The target is a GNAT family acetyltransferase from Sphingomonas: MAKIAPLAPDETEQAIDLWDEANLLQPWNDPRADIAAALACPSSTILAARDGGRIVGTAMIGYDGHRGWFYYLAVARSHRGTGLGRAIVTAAEQWLVGQGASTIRLMIRAENEQVAGFYRALGYEQGNLIVMGKRFGQG

The starting nanobody, numbered sequentially rather than by an antibody scheme: QVQLVETGGGLVQPGGSLRLSCTASGFIDEIDIATWYRQAPGKQRELVAVINLKKGRTNYTDSVRGRFTISRDNTKNMVYLQMNSLKPEDTAVYYCNVNYNLSWGQGTQVTVSS

Structure prediction before any mutation:
Amino acid sequence: MAKIAPLAPDETEQAIDLWDEANLLQPWNDPRADIAAALACPSSTILAARDGGRIVGTAMIGYDGHRGWFYYLAVARSHRGTGLGRAIVTAAEQWLVGQGASTIRLMIRAENEQVAGFYRALGYEQGNLIVMGKRFGQG
Amino acid sequence: QVQLVETGGGLVQPGGSLRLSCTASGFIDEIDIATWYRQAPGKQRELVAVINLKKGRTNYTDSVRGRFTISRDNTKNMVYLQMNSLKPEDTAVYYCNVNYNLSWGQGTQVTVSS
Repeated sequence: MAKIAPLAPDETEQAIDLWDEANLLQPWNDPRADIAAALACPSSTILAARDGGRIVGTAMIGYDGHRGWFYYLAVARSHRGTGLGRAIVTAAEQWLVGQGASTIRLMIRAENEQVAGFYRALGYEQGNLIVMGKRFGQG
Repeated sequence: QVQLVETGGGLVQPGGSLRLSCTASGFIDEIDIATWYRQAPGKQRELVAVINLKKGRTNYTDSVRGRFTISRDNTKNMVYLQMNSLKPEDTAVYYCNVNYNLSWGQGTQVTVSS
């Protein structure tokens, strides 16, 4: 039975391996730096699901004082279709609401209807907004 | 495995109060976070209250804010929900959860009726 708790720093490589399996890594991101920053910031964390000590799911979450945000939601292939994804989102919601959030947002690639459908089944609604970004550094 | 048992539900008139208790047993670390959910007939389970014990914070859904108080007894691994000024729309089965536990208890029925 999987257990959910914050990621420990010595579990960083397992989380990265899971993100690699899930095609969540980008060439311009530094996942080790991302994990260290998320764990160090008091208003963010990474929740990890463990089965027998192995990381089988994650959610990186943060509260910016206005909204809660999800990043790096991943479930291991061995645990897909078992309800673990829903359980991780539920845990992330508990954590973010416990930080003071009253709304939660995430970003999904426009063509990824499967992921959009997953969140709609959990009560999330698609907004009518455009996401704009600007990079200020080297990845 | 953590077992969760909710107690303290019952029938109460509008404006009344109830105190729900949540006992967590089995292999338990210290409680870091506890939540109360409720599920009315034909509706999805909804979060009503959370206490984050590491940060010392509580939060509530708008429909219960100012009326419900979540708390914890550190010495007994007990979590409570004090419910005041109860309304008919608070009628539901109430469930607790601790430390993101994947399993749920049977819940406790709260009925607010004249």

All structures and effects on binding here are computed, so they are plausible estimates rather than measurements.

## Design 1

N99Q+S103Q ranked far lower than the starting design. These CDR3 residues had only grazed the target, N99 at I4 and S103 at M1, yet with both lengthened the nanobody could not be placed reliably. Such light contacts do not explain so large a loss.

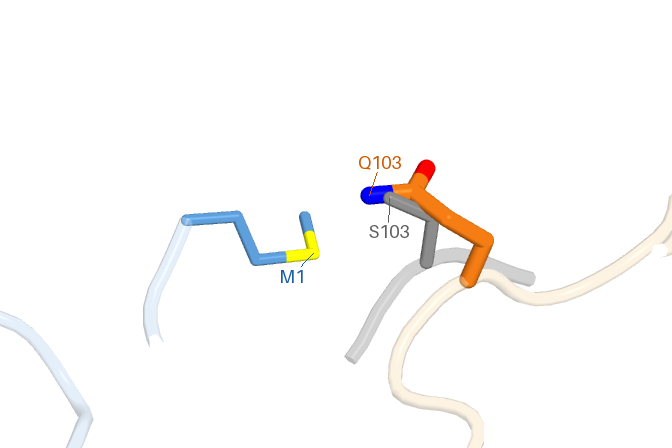
S103Q beside target M1, with the old side chain gray, the new one orange and target residues blue. Only one of the repeated predictions is pictured each time, with dashes for its possible hydrogen bonds; some don't hold up in repeat predictions, and the text doesn't count them.

## Design 2

K55L+Y100V was expected to be a much weaker binder, and its position on the target was uncertain. In CDR2, K55 had hydrogen-bonded to the backbone of target P42 and rested against Q99. In CDR3, Y100 had lain against target I4, L47, A91, Q94 and W95. Leucine cannot make that bond and valine covers much less surface, so either could have been responsible.

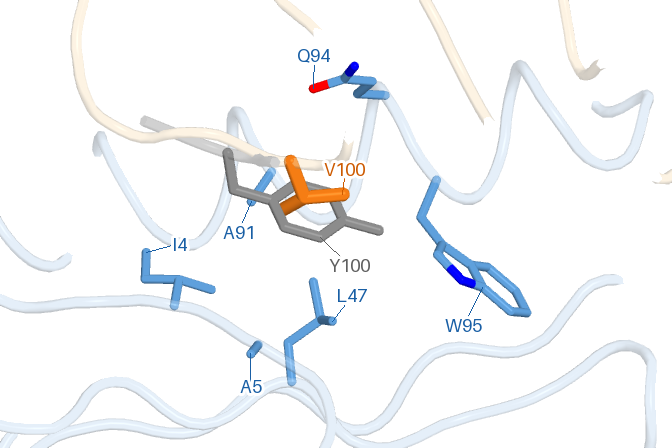
Y100V among target I4, L47, A91, Q94 and W95.

## Design 3

Y100M alone was computed to be highly unfavorable, leaving no well-defined complex. Methionine is hydrophobic but flexible, which suggested that the largely nonpolar patch around target I4, A91 and W95 needed the breadth and rigidity of a ring.

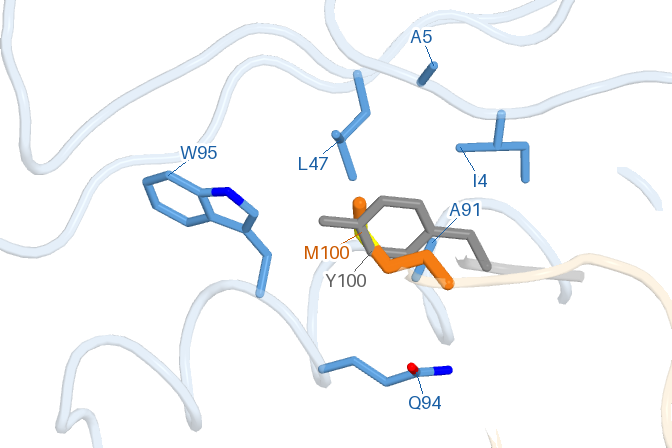
Y100M with target I4, L47, A91, Q94 and W95.

## Design 4

S103G ranked level with the starting design, which remained the incumbent. The faint contact with target M1 vanished and CDR3 rearranged its other contacts. Binder N97 and N101 gained hydrogen bonds to target Q94 and the A2 backbone, respectively. Binder Y100 traded Q94 for A5, while L102 left A2 and I4. Gains and losses apparently canceled.

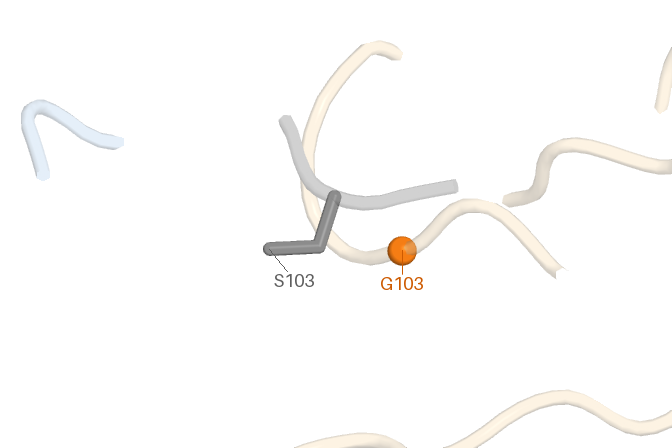
S103G, with the old binder laid onto the new pose and no target residue near enough to draw.

## Design 5

With V50Q+L102I, the nanobody ranked far lower and had no dependable placement. V50 in CDR2 had sat against target V97 and G98, and L102 in CDR3 against A2 and I4. Putting a longer, polar glutamine into a nonpolar contact was the more drastic change, though the pair could not be separated here.

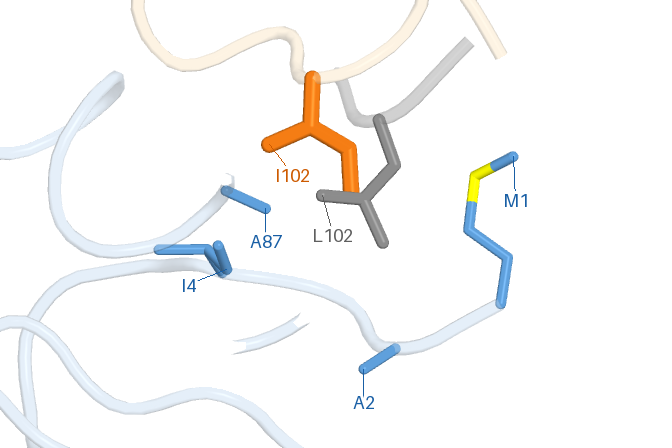
L102I near target M1, A2, I4 and A87.

## Design 6

T35Y was expected to bind much more weakly. T35 in CDR1, along with binder I33 and Y37, had nestled around the target's helical Q94. No convincing complex emerged with tyrosine, probably because there was too little room for its ring.

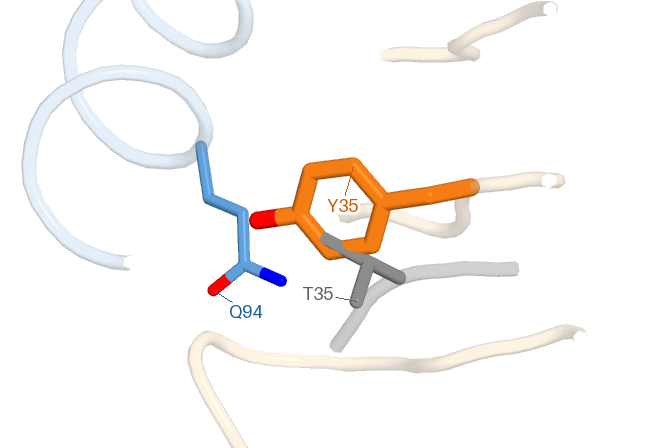
T35Y next to target Q94.

## Design 7

N59K+Y100F was computed to be strongly unfavorable, with no trustworthy binding mode. N59 in CDR2 had touched target V97 and hydrogen-bonded to the backbones of V97 and A101, an arrangement that a long, charged lysine would struggle to copy. Phenylalanine kept the ring at binder position 100 and removed only its hydroxyl, making lysine the likelier cause.

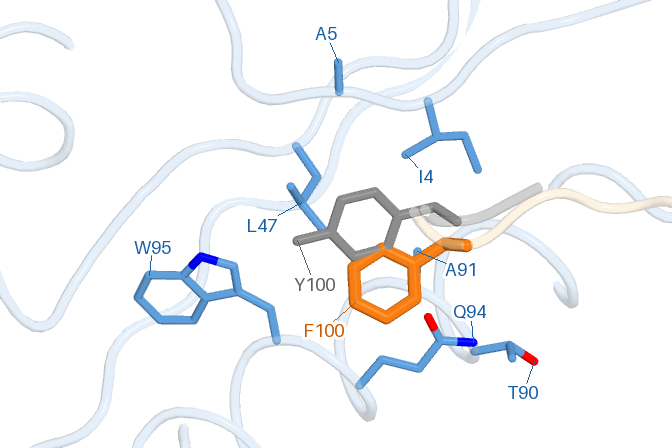
Y100F by target I4, L47, A91, Q94 and W95, with the variant laid onto the earlier pose.

## Design 8

Y100Q ranked far below the incumbent, and the modelled complex became unreliable. Glutamine offered a polar amide where the tyrosine ring had covered target I4, L47 and W95, presumably a poor match in both shape and chemistry.

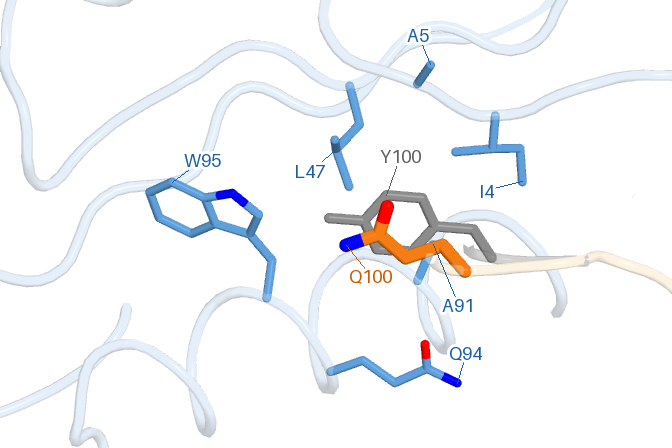
Y100Q facing target I4, L47, A91, Q94 and W95.

## Design 9

A much weaker binder was expected from N59I+Y100V, which also lacked a credible pose. Isoleucine could not reproduce the side-chain hydrogen bonds to the target's V97 and A101 backbone, and valine again removed the CDR3 ring. Either loss might have been enough.

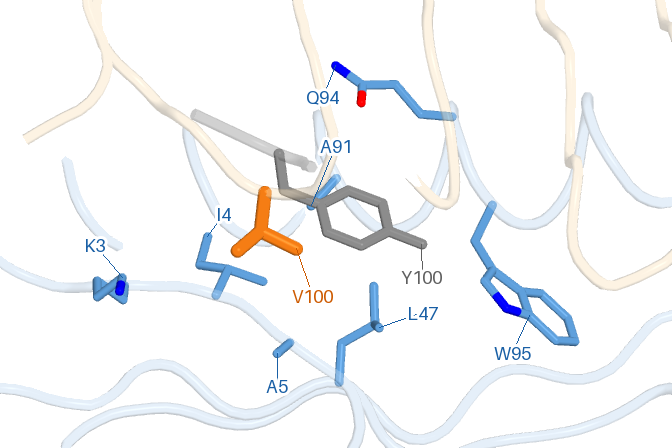
Y100V near target I4, L47, A91, Q94 and W95, with the variant laid onto the earlier pose.

## Design 10

T35L+R57N ranked far lower, with its placement unresolved. Leucine added bulk beside target Q94, as tyrosine had in design 6, while asparagine may have been too short for the hydrogen bond that R57 in CDR2 had made to the target's Q99 backbone. Their separate effects were unknown.

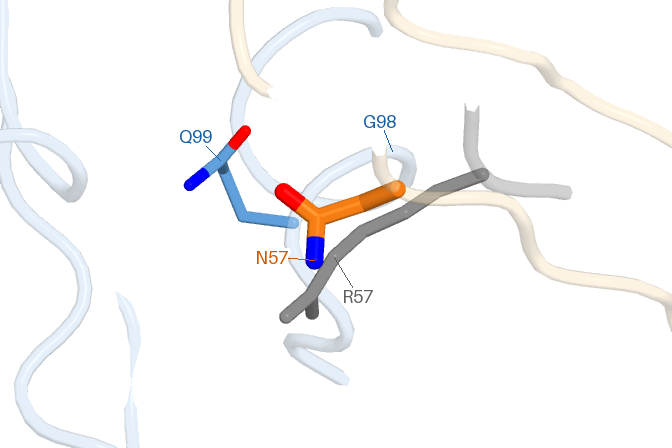
R57N beside target G98 and Q99.

## Design 11

N59L+N97D was computed to be unfavorable, although the complex stayed defined. Binder L59 lay against target V97, G98 and G100 but lacked asparagine's backbone hydrogen bonds. D97 in CDR3 turned a marginal contact with target Q94 into a hydrogen bond. Meanwhile, binder Y100 lost target L47 and W95, and L102 exchanged A2 for A87 and T90. The new contacts seemingly did not repay the lost ones.

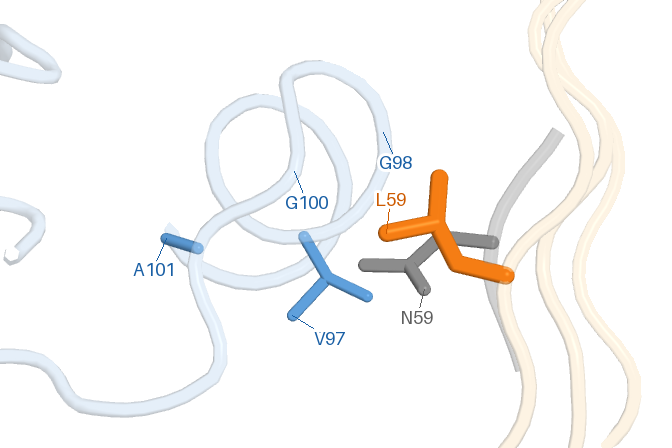
N59L against target V97, G98, G100 and A101.

## Design 12

R57I was expected to be a stronger binder and became the incumbent. Arginine's hydrogen bond to the target's Q99 backbone gave way to isoleucine leaning on that residue. Nearby, binder N52 gained a hydrogen bond to the target's G98 backbone, while Y100 lost touch with target L47. A compact, uncharged side chain may have let CDR2 settle better against the end of the helix.

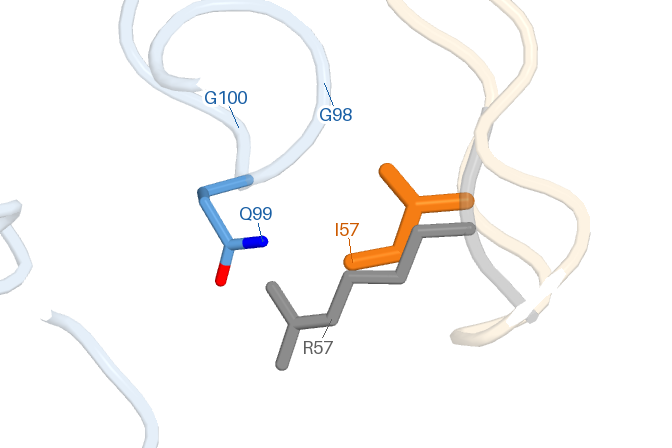
R57I alongside target G98, Q99 and G100.

## Design 13

Added to R57I, D32T+L102I ranked higher still and was carried forward. Position 32 in CDR1 had no persistent target contact before or after. Binder I102 kept leucine's contacts with target A2 and I4 and added M1 and A87, bridging the N terminus and the helix. That made isoleucine the more visible explanation, although removing the aspartate's charge could have contributed. The result also pointed toward V50Q as the trouble in design 5.

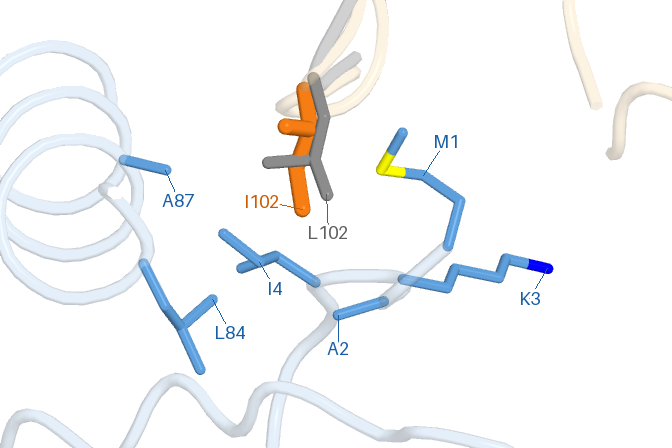
L102I among target M1, A2, I4 and A87.

## Design 14

K54E+Y100F was computed to be about neutral, so the incumbent stayed. Position 54 in CDR2 made no lasting contact with either charge. Binder F100 retained target I4, A91, Q94 and W95 and also reached L47. The hydroxyl thus looked dispensable, which strengthened the suspicion of N59K in design 7, albeit on a different background.

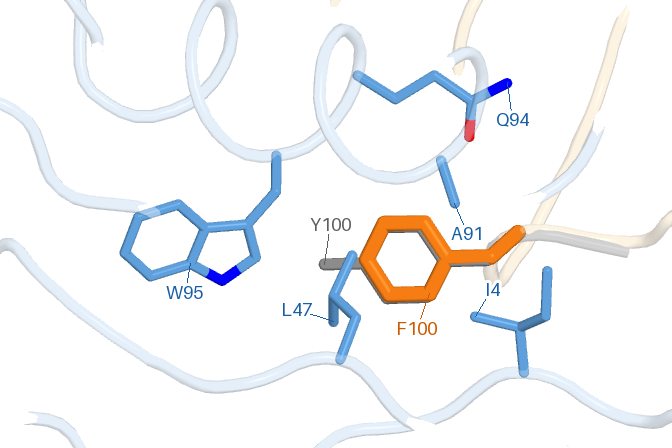
Y100F against target I4, L47, A91, Q94 and W95.

## Design 15

N52D was expected to be a weaker binder than the incumbent. Aspartate still touched target G98 and formed a hydrogen bond to Q99, but the bond to the G98 backbone was gone. Asparagine can donate a hydrogen to a backbone carbonyl and a charged aspartate cannot, which probably accounted for the loss.

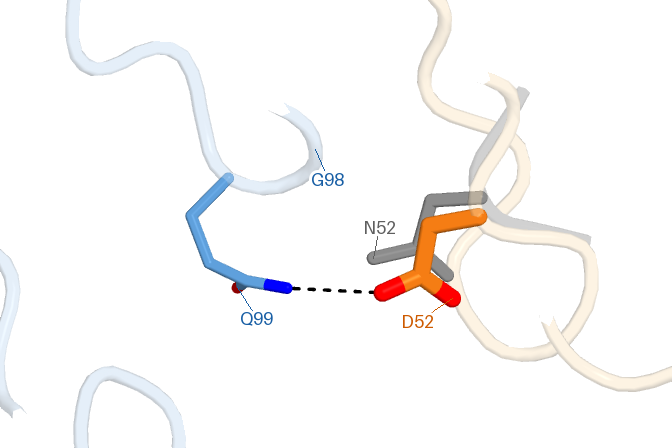
N52D next to target G98 and Q99.

## Design 16

Y100I ranked lower and was not kept. Isoleucine held on to target A91 and W95 but not I4 or Q94. Binder I33 gained contact with target G98, I57 with target G100, and T35 a hydrogen bond to Q94. However, V50 lost G98, and N59 lost both its packing and its backbone bond at V97. Shrinking the CDR3 side chain appeared to disturb the fit as far away as CDR2.

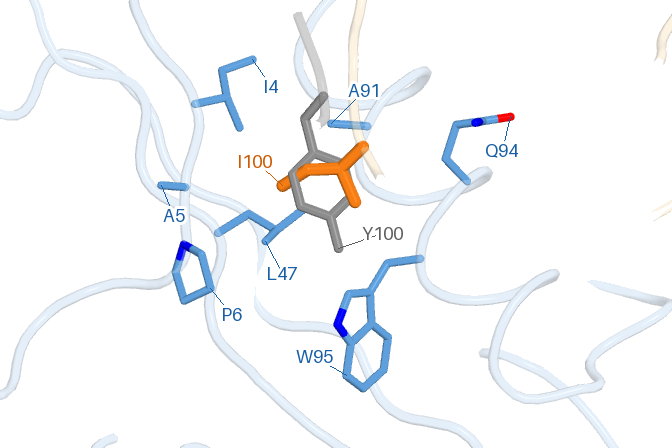
Y100I with target I4, A91, Q94 and W95.

## What the target wants

The best was design 13, carrying D32T+R57I+L102I. It ranked far higher than the start and had a confidently predicted interface: QVQLVETGGGLVQPGGSLRLSCTASGFIDEITIATWYRQAPGKQRELVAVINLKKGITNYTDSVRGRFTISRDNTKNMVYLQMNSLKPEDTAVYYCNVNYNISWGQGTQVTVSS

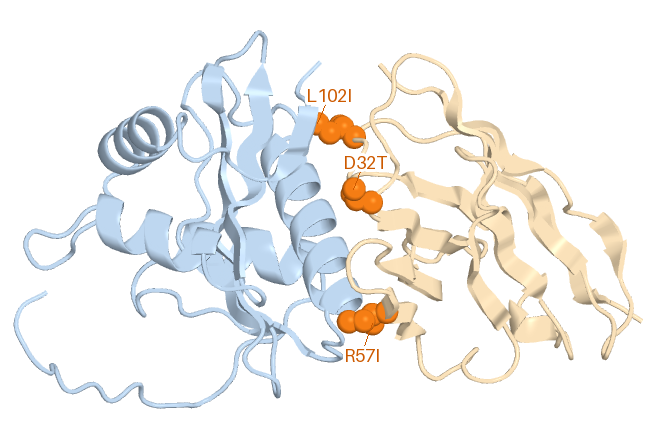
The final complex, with the target pale blue, the binder pale orange and the side chains changed from the start as orange spheres.

The predictions favor a binder that covers the target's helix from A87 to Q99, the loop after it and the neighboring N terminus. In CDR3, they favor an aromatic ring at position 100, tyrosine or apparently phenylalanine, over target I4, A91, Q94 and W95. Methionine, glutamine and isoleucine each fared worse there. A hydrophobic residue suits position 102, with isoleucine reaching target M1, A2, I4 and A87.

Binder I33, T35 and Y37 surround target Q94, with Y37 supplying a hydrogen bond, and position 35 seems best kept small. Binder L47 and V50 give nonpolar cover to target V97.

In CDR2, the predictions favor asparagines at 52 and 59, which bond to the target backbone at G98 and at V97 and A101, respectively. K55 bonds to the target's P42 backbone and to Q99, though it was never changed alone. Isoleucine is preferred over arginine at 57, perhaps indirectly, since it was not among the final design's steady contacts.

The changes to avoid are losing the ring at 100, adding bulk at 35 and putting an acid at 52. On the less direct evidence of paired substitutions, so are placing a polar residue at 50 and replacing the amide at 59.